The target was a TfoX N-terminal domain-containing protein from bacteria.

Target sequence: MTYSKEVETSIDGLIQSWPDIEKKEMFGALCYLTRGNMCFGIWQEYLIVRTGPELADRRLGEENVRPFEVTGRQMKGWVMVGREALEAETNLGEWLEIGKSFAQSLPEKG

Starting minibinder sequence: SDDEVEAIIKVAKRVARLLEEGDEKSARKVLKSVKDEKIAEEVKKLIFPLYGGATDEDAFEED

A model of the two together, with the target as the first chain:
Amino acid sequence: MTYSKEVETSIDGLIQSWPDIEKKEMFGALCYLTRGNMCFGIWQEYLIVRTGPELADRRLGEENVRPFEVTGRQMKGWVMVGREALEAETNLGEWLEIGKSFAQSLPEKG
Amino acid sequence: SDDEVEAIIKVAKRVARLLEEGDEKSARKVLKSVKDEKIAEEVKKLIFPLYGGATDEDAFEED
Repeated sequence: MTYSKEVETSIDGLIQSWPDIEKKEMFGALCYLTRGNMCFGIWQEYLIVRTGPELADRRLGEENVRPFEVTGRQMKGWVMVGREALEAETNLGEWLEIGKSFAQSLPEKG
Repeated sequence: SDDEVEAIIKVAKRVARLLEEGDEKSARKVLKSVKDEKIAEEVKKLIFPLYGGATDEDAFEED
């Protein structure tokens, strides 16, 4: 399986004016980074957002917002947002801003 | 299951480190060496947050 090109197109349209965003394709997923820290990415049809643990805890109760799990274990501070929540451009844009803001709060990585 | 999780973490960390070093050829070889397709998918799922700055603690809570 590979990441959704439709989601990529929507993201790119919304962030085209954002400085310091790097895209990196990795084995069928797409990662957006600022200064070496991931903001958000695309896994299959889903948007993966790095929110930080507090915001993740608040938003995980919403429909179409799921824990980002690997091996059945939740990655704290990360959420997986379903395609239905991404259909509204305003809602997609909100999630992208959340990920960018959290990543910008972190120390630069190489 | 704990052995499986440990193996997934080890492989994903190795692949992510090779990508950070710019050695994409070796990274691809390590990933392709994973025979079980379900395990390989979990490895792929873990690679990009690790590359994106997540730590072992972010990836796991010990029980």

All structures and binding effects described here were computed rather than measured.

Introduced into the starting design, which served as the baseline, Asp2Asn produced a large loss in predicted binding. Asp2, in the binder's first helix, had formed a salt bridge with target Arg73. Asparagine has a similar shape but no charge, so that attraction may have mattered, although the candidate yielded no reliable pose to confirm it.

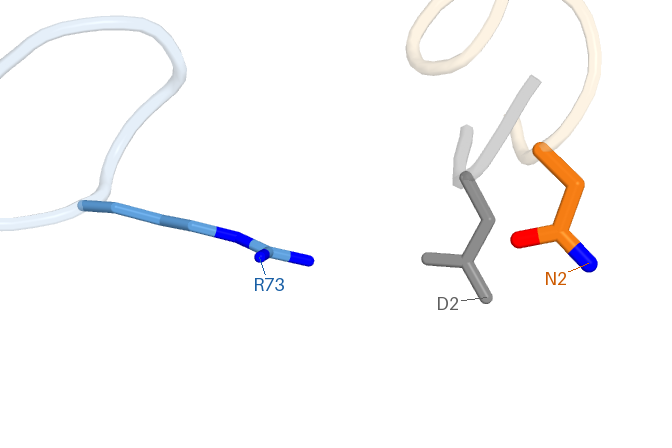
Asp2Asn overlaid on the baseline's pose near target Arg73, with the old side chain gray, the new one orange and target residues blue. Only one of the repeated predictions is pictured each time, with dashes for its possible hydrogen bonds; the description keeps to bonds found in a majority of the models.

Ile8Val + Pro49Thr was predicted to bind more loosely than the baseline. In helix 1, valine still touched target Thr71, and in helix 3, threonine kept proline's partners, target Phe68, Met75 and Trp78. However, binder Leu19 lost target Met26, and binder Glu24 lost its salt bridge to target Lys24. Either swap could have shifted the fit.

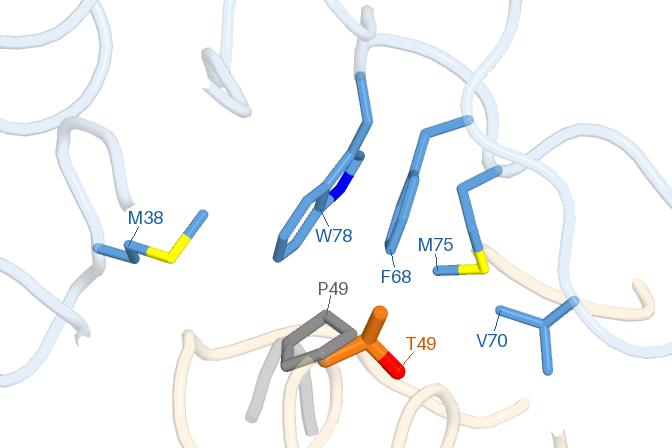
Pro49Thr with target Phe68, Met75 and Trp78.

Swapped into the baseline, Leu46Phe impaired modelled binding. Both side chains lay against target Val70 and Met75 from helix 3, so the larger ring found no new partner. Elsewhere, binder Phe48 reached target Leu30 while binder Ile8 left target Thr71, suggesting that the extra bulk nudged the binder.

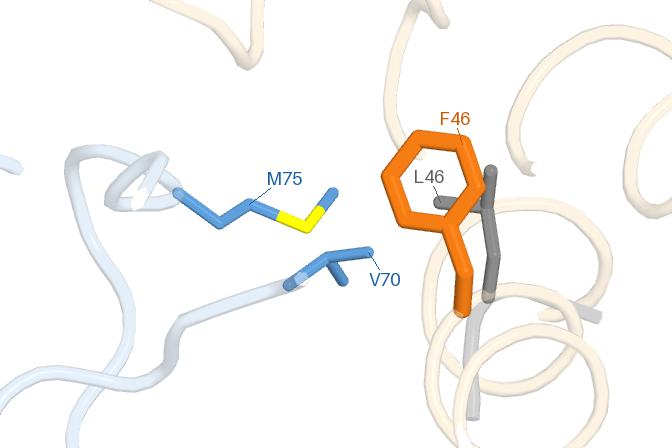
Leu46Phe with target Val70 and Met75.

Carrying Asp58Glu, the binder formed a stronger predicted interaction than the baseline did. This helix 4 position kept its salt bridge to target Arg50 and its backbone hydrogen bond to target Lys76. Glutamate, longer by a methylene group, also touched and hydrogen-bonded to target Trp78, so extra reach with the same charge probably explained the gain. This candidate became the baseline.

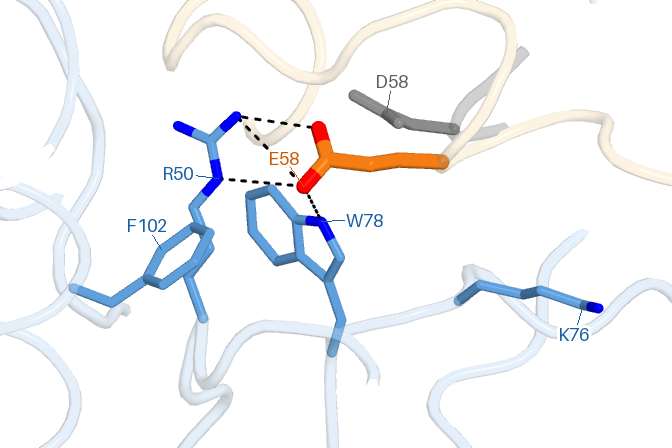
Asp58Glu with target Arg50, Lys76 and Trp78.

Added to that baseline, Glu42Asp + Glu61Lys produced a gain in computed binding. The shorter acid in helix 3 stayed against target Thr71 but gave up a hydrogen bond to its backbone. Loop position 61 only grazed target Lys76, whichever charge it bore. These contacts did not explain the gain, and neither swap could be credited alone. Both were carried forward into the new baseline.

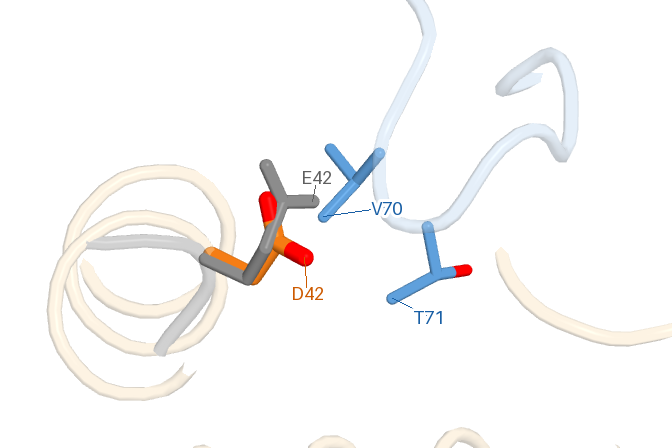
Glu42Asp with target Val70 and Thr71.

Pro49Thr + Phe60Pro was predicted to be far looser than the baseline. Thr49 retained the contacts with target Phe68, Met75 and Trp78, and Pro60 in helix 4 rested on target Arg73, which phenylalanine had only brushed. Yet binder Leu19 and Phe48 both lost target Met26, and binder Glu41 lost target Trp43. Removing one proline and adding another may have reshaped the backbone.

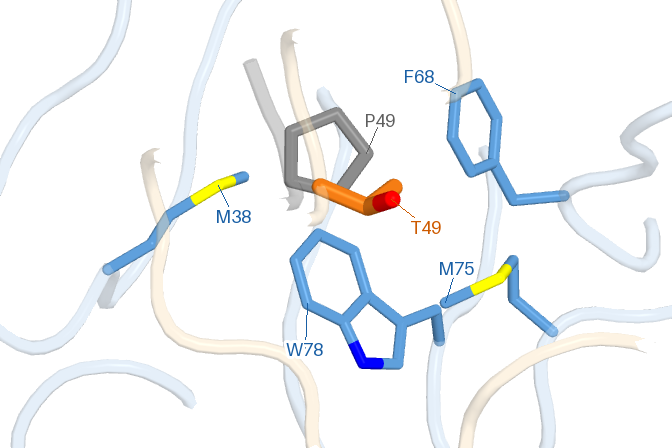
Pro49Thr with target Met38, Phe68, Met75 and Trp78.

The Val5Thr swap sharply impaired predicted binding. From helix 1, valine had leaned on target Thr71 and Arg73. Threonine kept only Thr71, and binder Leu46 also lost target Val70. Because threonine essentially trades a methyl for a hydroxyl, the result suggested that this spot needed nonpolar surface as well as the appropriate size.

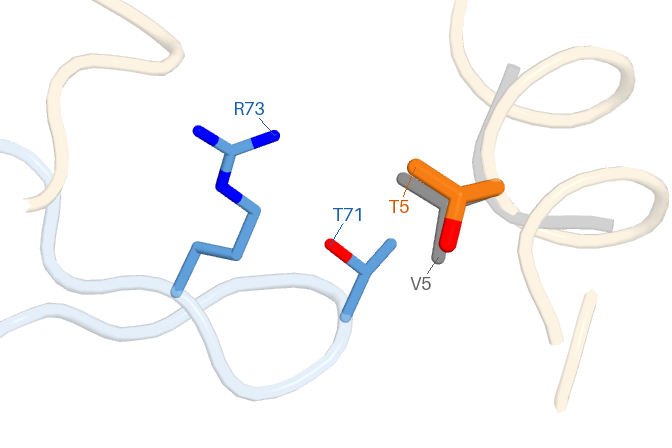
Val5Thr with target Thr71 and Arg73.

With Ala7Leu + Pro49Thr, the modelled interaction was much weaker than the baseline's. Position 7 in helix 1 made no lasting target contact as either residue, and Thr49 kept proline's neighbours. Binder Leu19 and Phe48 again lost target Met26, and binder Glu20 lost its salt bridge to target Lys109. The recurring pattern cast suspicion on Pro49Thr without isolating it.

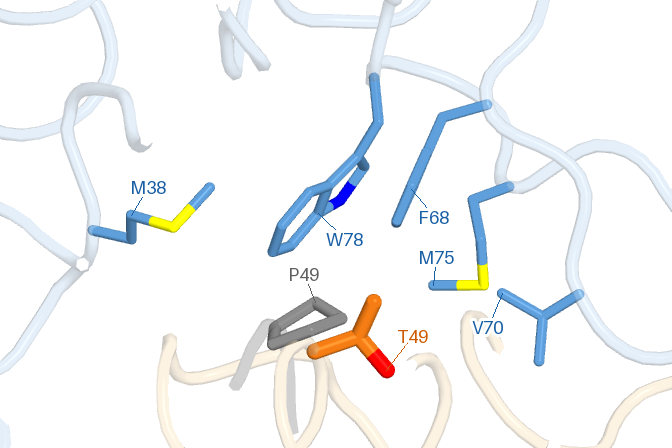
Pro49Thr with target Phe68, Val70, Met75 and Trp78.

Introduced together, Ile47Thr + Ala59Ile produced a loss in predicted binding. Ile47 in helix 3 had pressed against target Phe27, whereas the smaller, polar threonine merely skimmed target Met26. In helix 4, Ile59 engaged target Met75 as faintly as alanine had. Giving up the hydrophobic contact with Phe27 was a plausible cause, though the swaps were not separated.

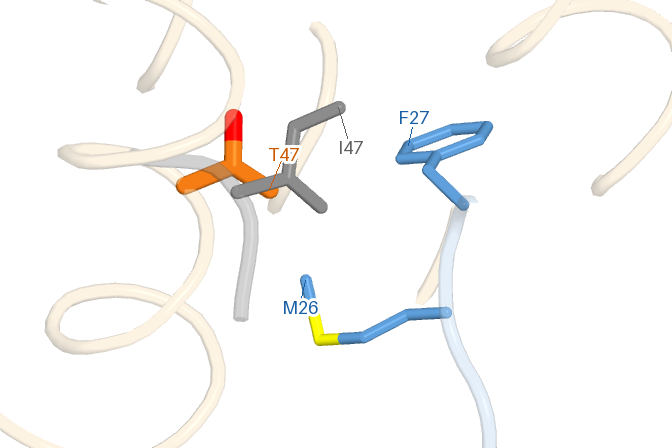
Ile47Thr with target Met26 and Phe27.

Pro49Asp + Glu62Gln came out as probably much looser than the baseline. Asp49 gained a hydrogen bond to target Trp78 but lost target Phe68, and it placed a charge among hydrophobic side chains, where shedding water is costly. In the terminal loop, neutral Gln62 gave up glutamate's salt bridge to target Arg73. Either change could have hurt.

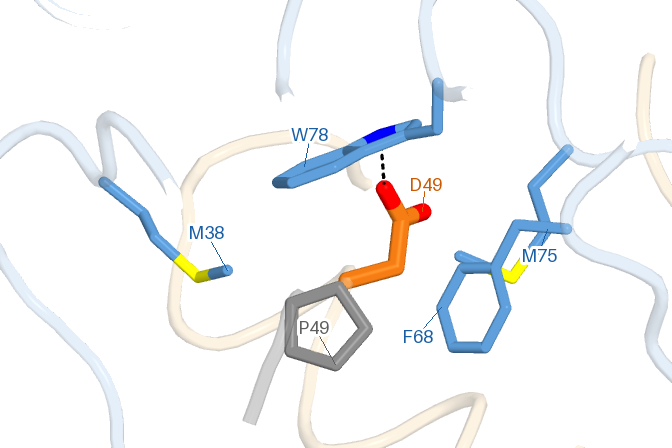
Pro49Asp with target Phe68, Met75 and Trp78.

Swapped in alone, Pro49Thr greatly impaired computed binding, showing that it needed no accompanying swap to do so. Threonine still touched target Phe68, Met75 and Trp78, but binder Leu19 and Phe48 lost target Met26, and binder Glu41 lost target Trp43. Proline's rigid ring may have shaped helix 3 so that other residues met the target well.

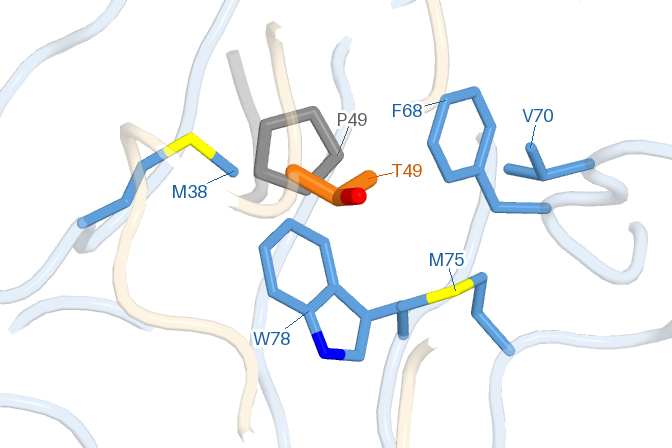
Pro49Thr with target Met38, Phe68, Val70, Met75 and Trp78.

Carrying Val15Tyr + Gly52Leu, the binder had a far weaker predicted interaction. Tyr15 in helix 1 kept valine's contact with target Phe27. Leu52 in helix 3 retained the backbone hydrogen bond to target Met38 and added packing against target Cys31 and Met38, but lost glycine's backbone bond to target Arg50. Binder Leu31 also left target Phe27. Added bulk at either site may have crowded the interface.

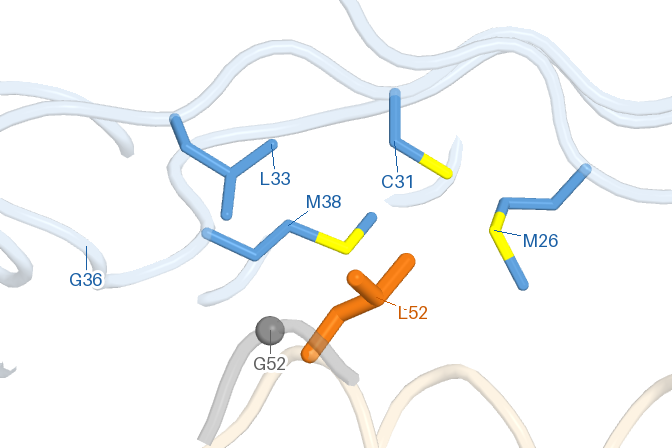
Gly52Leu with target Met26, Cys31, Leu33 and Met38.

In the baseline, Ala54Phe + Glu58Met produced a large loss in modelled binding. Loop residue Ala54 had sat against target Trp78, but phenylalanine found no stable contact. Met58 only brushed target Met75, forfeiting glutamate's salt bridge to target Arg50 and hydrogen bonds to target Lys76 and Trp78. Losing that polar network was a likely contributor, though the bulky ring may have shared the blame.

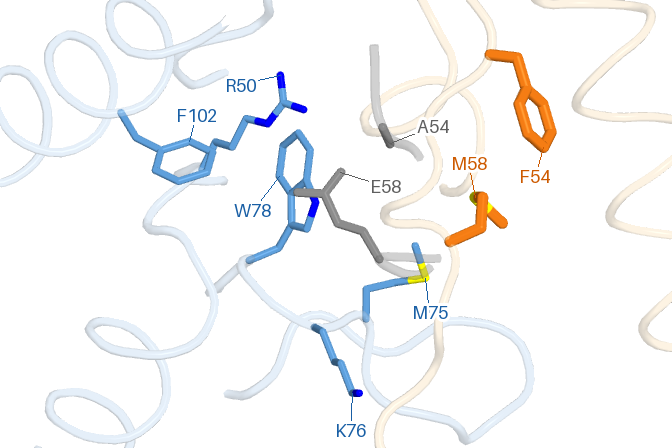
Ala54Phe + Glu58Met with target Arg50, Met75, Lys76 and Trp78.

Ile47Val was predicted to be looser than the baseline. Valine still met target Phe27, and binder Phe48 picked up target Cys31, so no missing contact explained the result. Being a carbon smaller, valine may simply have covered less of the aromatic ring, consistent with the earlier loss when threonine occupied this position.

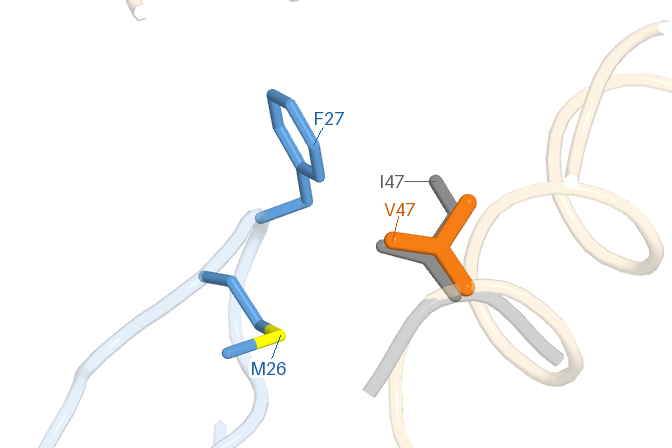
Ile47Val with target Met26 and Phe27.

The Pro49Val swap severely impaired predicted binding. Valine kept target Phe68, Met75 and Trp78, but binder Val5 lost target Arg73, binder Leu19 lost target Met26, and binder Glu20 lost its salt bridge to target Lys109. Since nonpolar valine fared poorly, as threonine and aspartate had, proline's geometry seemed to matter beyond its hydrophobicity.

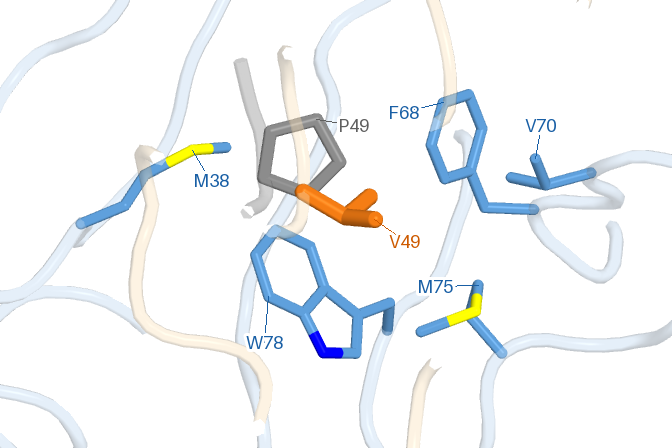
Pro49Val with target Phe68, Met75 and Trp78.

With Glu20Arg + Ile47Lys, the computed interaction was far weaker than the baseline's. Glu20 in helix 1 had paired with target Lys109, which arginine would be expected to repel, and lysine brought a charge to the position where Ile47 had met target Phe27. No dependable pose emerged, so both explanations remained inferences.

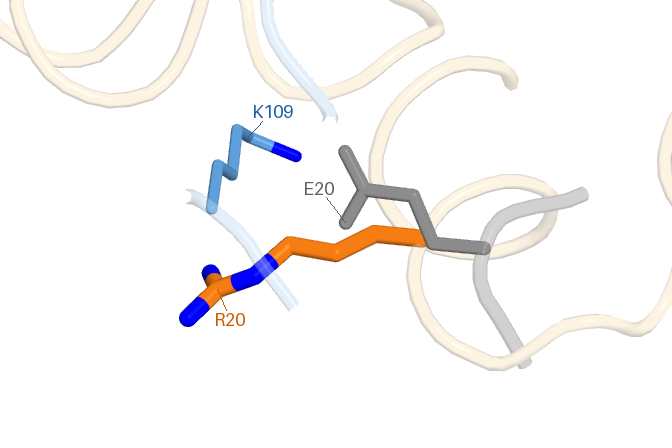
Glu20Arg overlaid on the baseline's pose near target Lys109.

The best design overall carried Glu42Asp + Asp58Glu + Glu61Lys. It was predicted to bind far better than the starting design, with a confidently modelled interface.

Final sequence: SDDEVEAIIKVAKRVARLLEEGDEKSARKVLKSVKDEKIAEDVKKLIFPLYGGATDEEAFKED

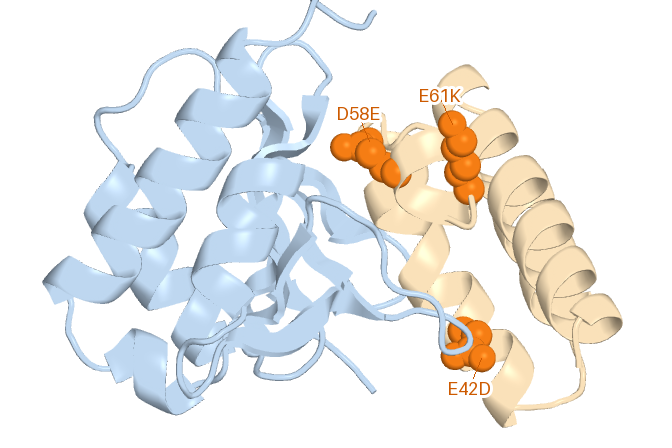
The final complex, with the target pale blue, the binder pale orange and side chains that differ from the start as orange spheres.

For this target, the predictions favored a closely fitted hydrophobic core centred on binder helix 3. That meant Pro49 against target Phe68, Met75 and Trp78, Ile47 against target Phe27, and leucine rather than phenylalanine at position 46. Binder Phe48 and Tyr51 also made extensive contacts but were never varied. In helix 1, nonpolar Val5 was preferred beside target Thr71 and Arg73.

Around that core, the models favored acids facing the target's basic residues. The clearest case was binder Glu58, which paired with target Arg50 and was long enough to reach target Trp78. Binder Asp2 also appeared worth keeping, as did Glu20 and Glu62, facing target Lys109 and Arg73, though the latter two were changed only in combinations. Asp42 and Lys61 were supported only as a pair.

The predictions argued against replacing Pro49, shrinking Ile47, making Val5 polar or removing those acidic charges. More tentatively, they disfavored bulk at binder Gly52 and Ala54, where small residues sat close to the target.